Fitting a nanobody to a Campylobacter DUF448 protein

The nanobody covered a surface of the Campylobacter DUF448 domain-containing protein made up of two helical stretches and the neighbouring strands and loops, where aromatic and aliphatic side chains lay among charged ones. All the structures and binding effects described here came from prediction, and none was measured.

Target sequence: MLKNTKKSIISRMHTPIRMCVLCKNRFKQNTLYRFRVEDNELCIYAKCGRSVYLCEACILKENHKWQKVLSRACKNMIKTSQQDLKERIFNDKS

Starting nanobody: EVQLVESGGGLVQPGGSLTLSCAASGFTVSNYFMAWYRQAPGKKRELVAGISSSGIPFYMDSVKGRFTISRDNAKNSVYLQMNSLRAEDTAVYYCARGEPYPPYGYPRIDSWGQGTLVTVSS

The two are predicted to dock like this:
């Protein structure tokens, strides 16, 4: 371990800890998918609005109650389905 | 040097099955996001299935229930089992590697294989 290099220590300490809005577990921010809530949708590139974070497992593992649980957790009616979000992340790159 | 070598493509009748293989070298597959994309003539390359660095598989709706992605860490390989094939599955299939962590919500694909052709025709 490079305990003597300030660059290495600063890099590890630079990453904030955030909570996944669905499972409520805490993760380093750089391991989370980051979104904004805009017009009842989860948006990757929105310039304003509050950030919500989702962990990999919550995005990828099938959740038949996705919209209900997500909307309750975000205190907003979220229209984005789990499948739509996956397609947006992995296919929609225009 | 990172290399991804696909194999297993070919001609198959509708309803048939194929297994695609992706042999990886120069990196460890379990440290990365690994995926299969496909590109049909005249269409954009699209995701088919992926497996996260933590081993969580996922599928696009068009293939869910018919295709299975897996990986074998001992062989440093990723597989796509394709069952109940349809004419619309005809495409060049590409193995892809992406960063394990998604800056700004995207997995960044940084390496592609050469592709293997799958033709589904009666």
């Amino acid at each position: 371990m490079l305990k003597n290099t300030k660059k290495s220590i600063i890099s590890r300490m630079h990453t904030p800890i955030r909570m996944c809005v669905l499972c409520k577990n805490r993760f380093k921010q750089n391991t989370l998918y980051r979104f904004r809530v805009e017009d009842n949708e989860l948006c990757i590139y929105a310039k304003c609005g509050r950030s919500v974070y989702l962990c990999e497992a919550c995005i990828l593992k099938e959740n038949h109650k996705w919209q209900k649980v997500l909307s309750r957790a975000c205190k907003n009616m979220i229209k984005t389905s789990q499948q739509d979000l996956k397609e947006r992340i992995f296919n929609d790159k225009s | 040097e990172v290399q991804l070598v696909e194999s297993g493509g070919g001609l198959v009748q509708p309803g048939g099955s194929l297994t695609l293989s992706c042999a990886a070298s120069g990196f460890t597959v379990s440290n990365y996001f690994m995926a299969w994309y496909r590109q049909a003539p005249g269409k954009k390359r699209e995701l088919v299935a992926g497996i996260s660095s933590s081993g969580i598989p996922f599928y696009m709706d068009s293939v869910k229930g018919r295709f299975t992605i897996s990986r074998d860490n001992a062989k440093n390989s990723v597989y796509l089992q394709m069952n109940s094939l349809r004419a619309e599955d005809t495409a060049v299939y590409y193995c892809a590697r992406g960063e394990p962590y998604p800056p700004y919500g995207y997995p960044r694909i940084d390496s592609w294989g050469q592709g293997t052709l799958v033709t589904v025709s009666s």

Numbering runs sequentially along each chain, not by an antibody scheme. At the outset, the binder's F33, L47, F58 and P107 gathered around target F90, its CDR2 lay along target E56 to K61, and its CDR3 reached target T31, Y33 and I44. Each candidate was made by swapping binder residues in the best design so far, the reference, and was compared with it.

Swapping Y to K at position 101, in CDR3, left predicted binding about the same, and the reference stood. The tyrosine had rested on target T31, whereas the lysine only grazed target N30, so the ring's contact was probably worth little.

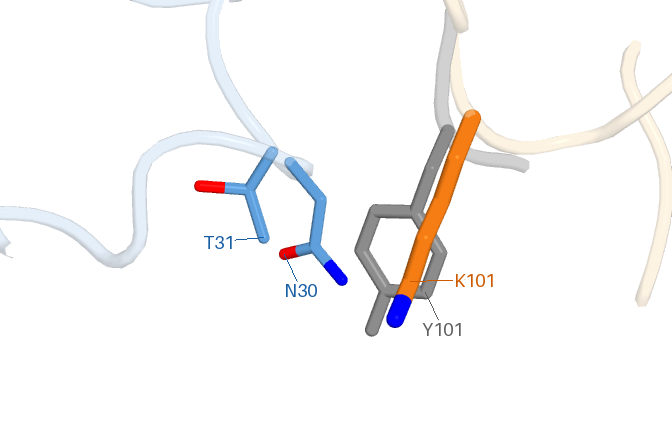
Y to K at position 101, with the old side chain in gray, the new one in orange, and target N30 and T31 in blue. Only one of the repeated predictions is pictured each time, with dashes for its possible hydrogen bonds; some don't hold up in repeat predictions, and the text doesn't count them.

The candidate with F to A at position 33, in CDR1, was expected to bind far less avidly than the reference. The phenylalanine had lain against target F90, and without it no reliable complex emerged. A methyl group was presumably too small to fill that space.

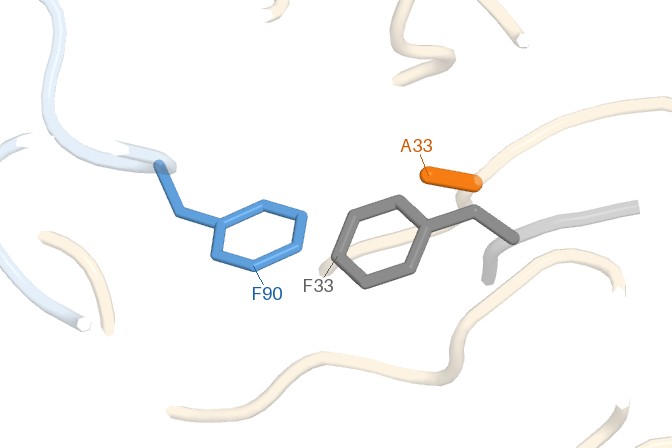
F to A at position 33, with target F90.

Together, F to I at position 58, Y to N at position 101 and Y to L at position 106 rendered the binder less potent in the prediction. In CDR2, F58 had covered target L60 and F90, while the CDR3 tyrosines had met target T31, I44, I89 and K93. The candidate could not be placed with confidence, and the cost of each lost ring could not be separated.

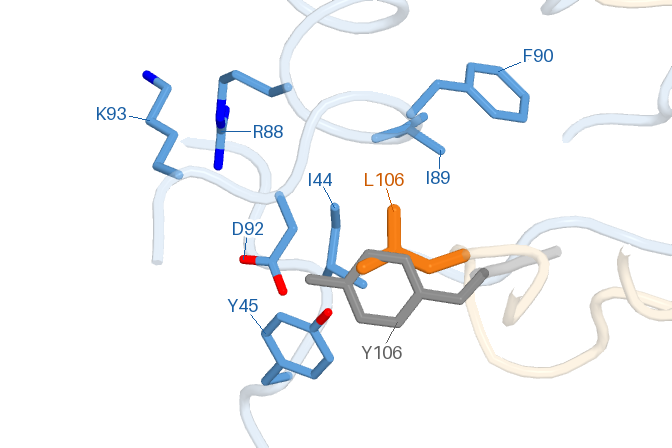
Y to L at position 106, with target residues including I44, I89 and K93.

When I to W at position 56, F to W at position 58 and P to W at position 102 were combined, predicted binding was far worse. The old residues had fitted against target A57, L60, K61, F90 and Y33. The tryptophans may have been too bulky, though there was no trustworthy pose to confirm it.

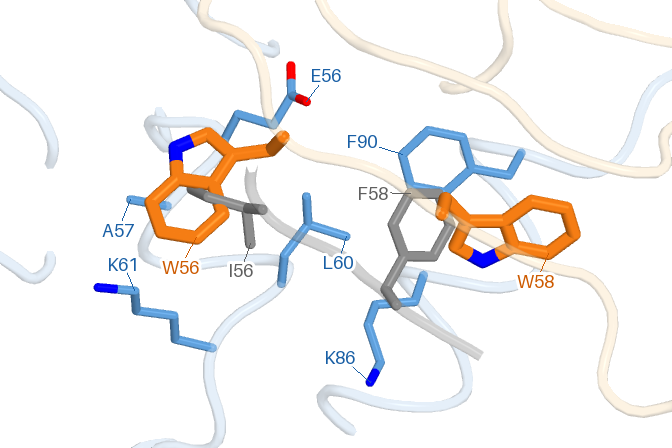
I to W at position 56 and F to W at position 58, with target residues including A57, L60, K61 and F90.

A candidate with P to Y at position 102, Y to Q at position 106 and P to Q at position 107 was expected to bind about as avidly as the reference, and was not kept. Position 102 gave up target Y33, and position 106 retained only target I44. Meanwhile, Q107 stayed on target F90, hydrogen-bonded to target Y33 and paired its backbone with that of target I89. The gains and losses perhaps cancelled.

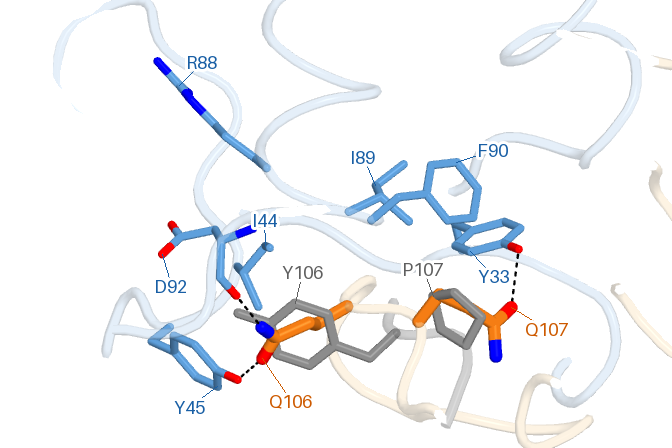
Y to Q at position 106 and P to Q at position 107, with target residues including Y33, I44, I89 and F90.

Swapping P to I at position 100, P to F at position 102 and P to M at position 107 raised predicted potency, and this became the reference. I100 reached target Y33, where the proline had made no lasting contact, and F102 spread across target T31, L32 and Y33. M107 held on to target F90 and added a backbone hydrogen bond with target I89. The broader hydrophobic cover plausibly outweighed the contacts that binder Y101 and Y106 lost with target T31 and I44, though no swap could be credited alone.

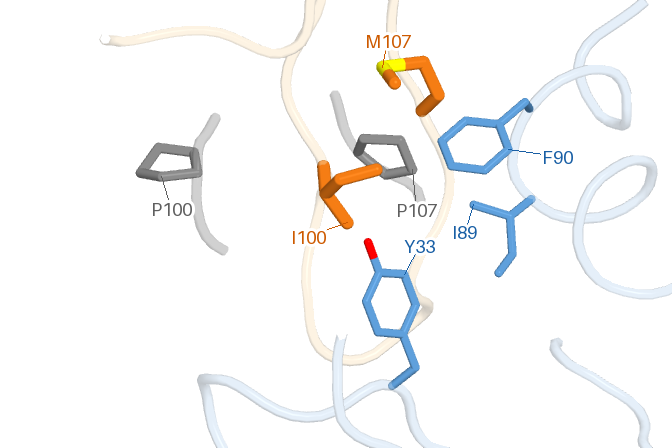
P to M at position 107 and P to I at position 100, with target Y33, I89 and F90.

With S to Y at position 52, I to K at position 56 and F to Y at position 102, the binder was predicted to bind far worse. No dependable pose was found. Tyrosine may have crowded the serine's place beside target E56 and L60, and the lysine put a positive charge where isoleucine had touched target K61.

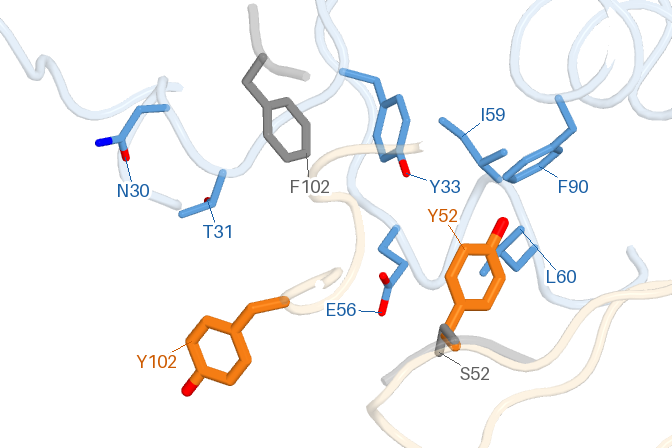
F to Y at position 102 and S to Y at position 52, laid onto the earlier design's pose, with target residues including T31, Y33, E56 and L60.

The candidate carrying S to G at position 52, G to A at position 105 and M to D at position 107 was expected to bind much less avidly. Its placement was uncertain. A carboxylate would suit the ring of target F90 poorly, but the lost serine, or an added methyl near target Y33 and I89, could also have mattered.

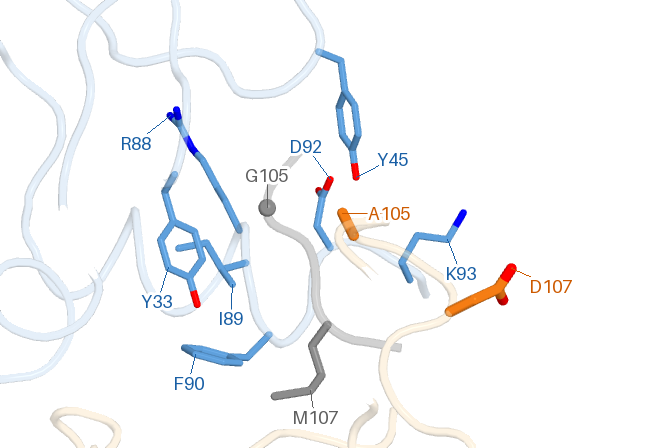
M to D at position 107 and G to A at position 105, laid onto the earlier design's pose, with target residues including Y33, I89 and F90.

Combining I to P at position 100, P to T at position 103 and M to L at position 107 lowered computed potency. Leucine reproduced the methionine's contacts, but position 100 left target Y33, position 103 lost its faint touch on target R34, and binder F102 came off target L32. That suggested a looser fit in the first part of CDR3.

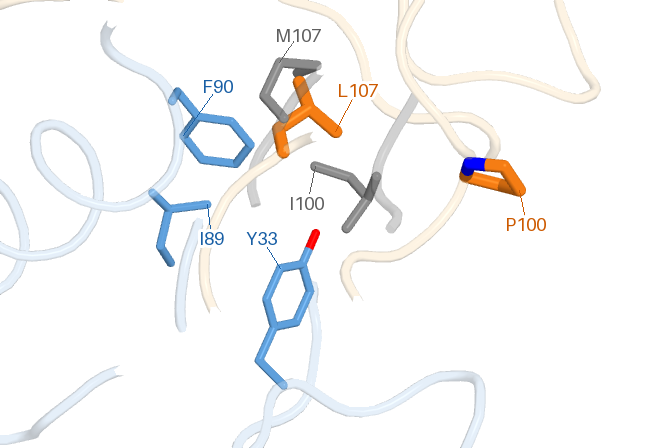
M to L at position 107 and I to P at position 100, with target Y33, I89 and F90.

When I to V at position 109 was made, predicted binding improved, and the swap was carried forward. Neither side chain at this CDR3 position touched the target consistently, so the contacts did not explain the gain.

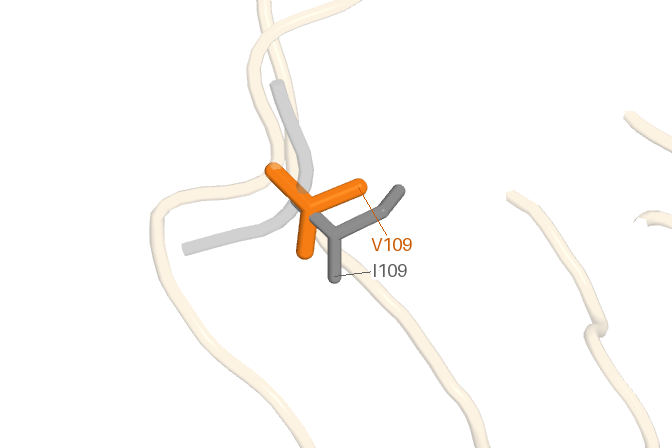
I to V at position 109, with no target residue near enough to draw.

The candidate with F to R at position 33, F to I at position 58 and Y to R at position 59 was expected to bind less avidly than the reference. R33 formed a salt bridge with target E56 and hydrogen bonds to target Y33 and I89, and the R59 backbone bonded to target Q83. But the pose shifted, I58 left target L60, and binder L47 and S54 lost their hydrogen bonds to target N91 and E56. The new polar contacts apparently did not repay that disruption.

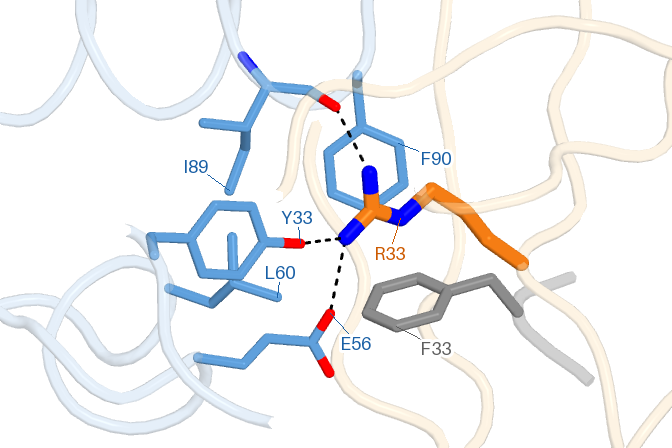
F to R at position 33, with target Y33, E56, L60, I89 and F90.

Swapping F to I at position 58, F to M at position 102 and M to I at position 107 rendered the binder far less potent in the model. No convincing complex formed. Removing the rings from both target L60 and F90 and the target's N30 to Y33 stretch was one likely cause, and branching at position 107 was possibly another.

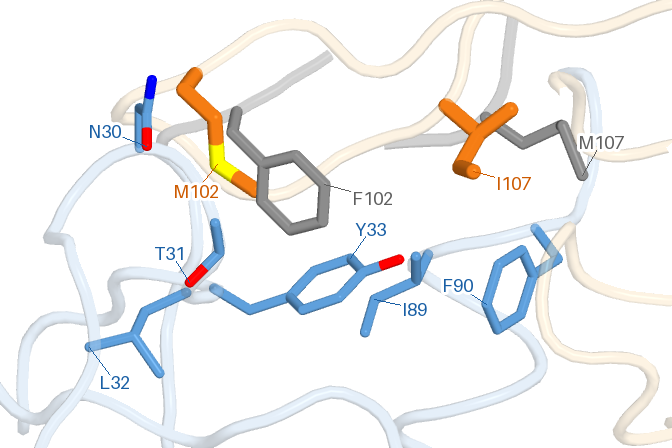
F to M at position 102 and M to I at position 107, with target N30 to Y33, I89 and F90.

With F to R at position 33, P to F at position 103 and Y to W at position 104, computed binding was far worse. W104 leaned on target R34, but position 103 lost its backbone hydrogen bond to that residue. The pose shifted, taking binder I56 off target A57 and binder F58 off target L60. Both candidates with R33 had moved, which cast suspicion on the arginine.

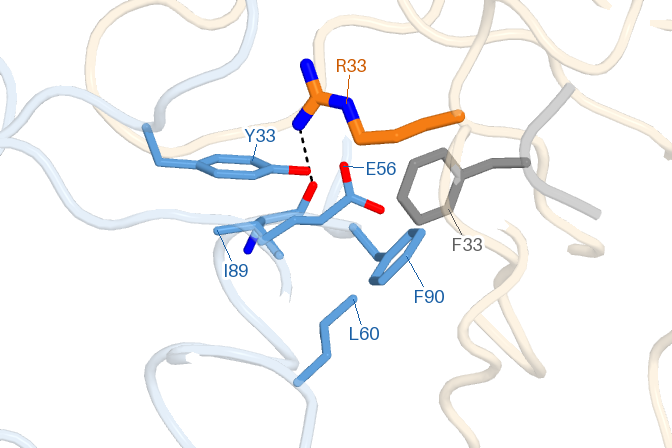
F to R at position 33, with target Y33, E56, L60, I89 and F90.

The binder with Y to F at position 104 was expected to bind about as avidly as the reference, which stayed in place. The tyrosine had skimmed target I44, and the phenylalanine settled against target Y45. The hydroxyl seemed dispensable, and the new ring contact brought no evident gain by itself.

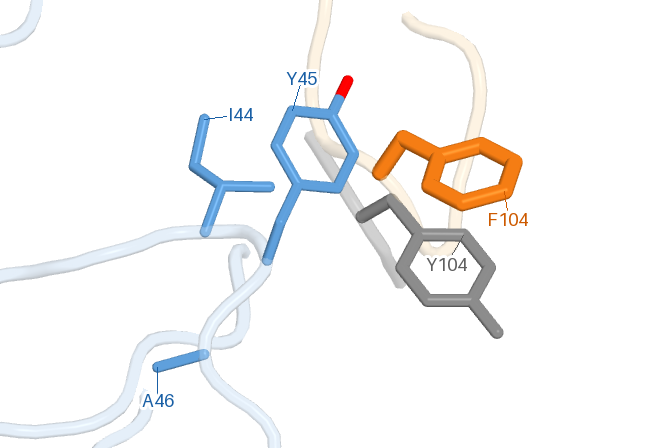
Y to F at position 104, with target I44, Y45 and A46.

Swapping F to N at position 33 sharply reduced predicted potency. In the reference, this ring touched target E56, L60 and F90, and with asparagine the binder could not be positioned reliably. As with alanine, the site appeared to need more hydrophobic bulk.

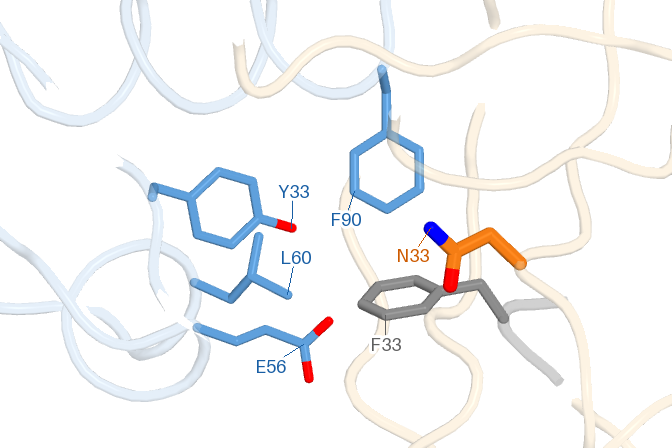
F to N at position 33, with target Y33, E56, L60 and F90.

When F to V at position 58, I to W at position 100 and F to M at position 102 were made together, modelled binding was far worse. W100 kept the isoleucine's contacts with target Y33 and F90. However, V58 no longer reached target F90, and M102 held only N30 of the target's N30 to Y33 stretch. Thinner packing at those positions was the likeliest explanation.

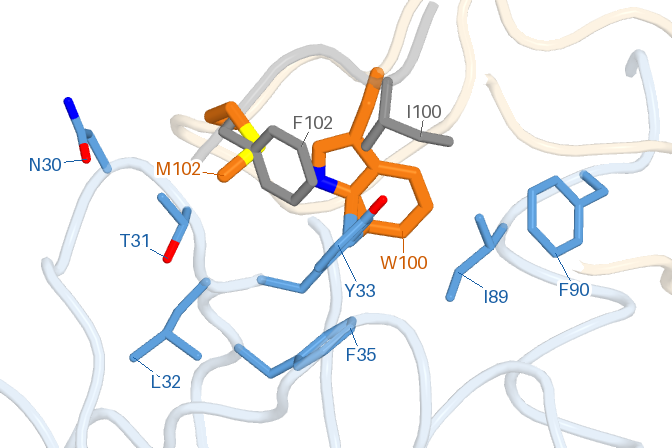
F to M at position 102 and I to W at position 100, with target residues including N30 to Y33 and F90.

The candidate with S to I at position 52 was expected to bind far less avidly. The serine had hydrogen-bonded to target E56. Isoleucine pressed against target E56 and L60 instead, the pose moved, and binder S54 lost its own bond to that glutamate. A larger, greasy side chain seemed a poor partner for the carboxylate.

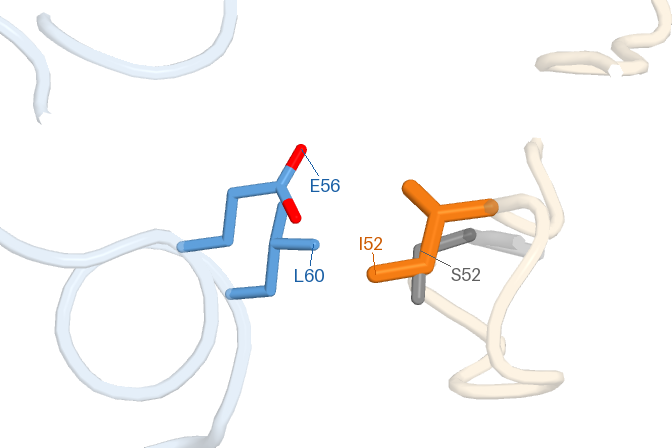
S to I at position 52, with target E56 and L60.

Together, F to L at position 33, P to E at position 103 and Y to F at position 104 rendered the binder more potent in the prediction, making this the reference. L33 gave up target E56 and L60 but preserved the hydrophobic contact with target F90. E103 formed a salt bridge with target R34, and F104 met target Y45 through both packing and a backbone hydrogen bond. In the framework, binder R45 gained a salt bridge with target D92. Since the swap at 104 had been neutral alone, the gain probably required at least one of the others.

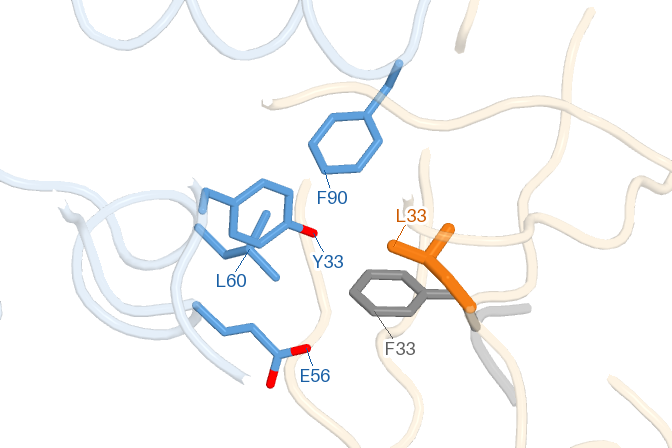
F to L at position 33, with target Y33, E56, L60 and F90.

With F to Q at position 102, F to V at position 104 and Y to L at position 106, the binder was predicted to bind far worse. Q102 kept most of the ring's contacts, but V104 lost target Y45 and L106 lost target K93. The salt bridge from binder R45 to target D92 also disappeared. The smaller side chains presumably covered this surface less well than the aromatics had.

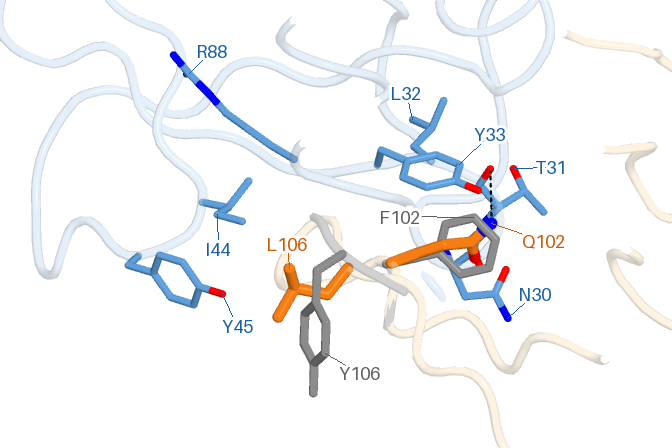
F to Q at position 102 and Y to L at position 106, with target residues including N30 to Y33, I44 and Y45.

The best design overall thus differed from the start by L33, I100, F102, E103, F104, M107 and V109. It was predicted to bind far better than the starting nanobody, and its interface was modelled with confidence.

Final sequence: EVQLVESGGGLVQPGGSLTLSCAASGFTVSNYLMAWYRQAPGKKRELVAGISSSGIPFYMDSVKGRFTISRDNAKNSVYLQMNSLRAEDTAVYYCARGEIYFEFGYMRVDSWGQGTLVTVSS

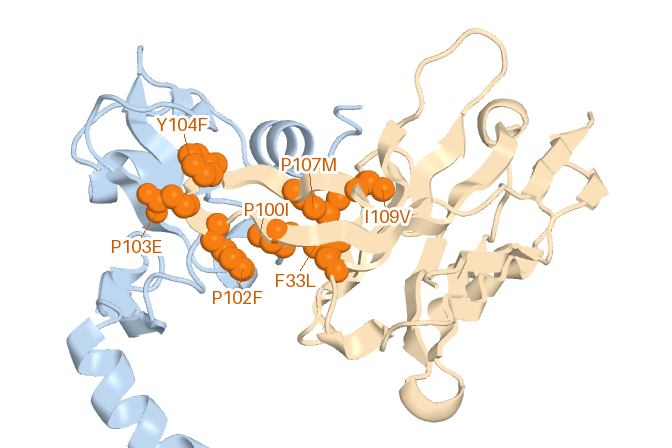
The whole final complex, with the target in pale blue, the binder in pale orange and the side chains that differ from the start as orange spheres.

The predictions favored a hydrophobic collar around target F90, built from binder positions 33, 47, 58 and 107. Phenylalanine or leucine served at 33, and methionine was retained at 107. Every candidate that replaced F58 fared worse, although each carried other swaps too. Beside this collar, the models preferred small hydrogen-bonding residues facing target E56, supplied by binder S52 and S54, with binder I56 lying along the helix.

In CDR3, the favored combination put I100 and F102 over target Y33 and the preceding loop, acidic E103 against target R34, and aromatic F104 and Y106 around target I44 and Y45. Backbone hydrogen bonds tied the loop to target R34, Y45 and I89, and binder V109 helped for no visible reason. Most of these CDR3 choices were tested only in groups. The clearest things to avoid, by prediction, were a small or polar residue at binder position 33 and a bulky hydrophobic one at 52, followed by stripping several aromatic rings from the interface at once.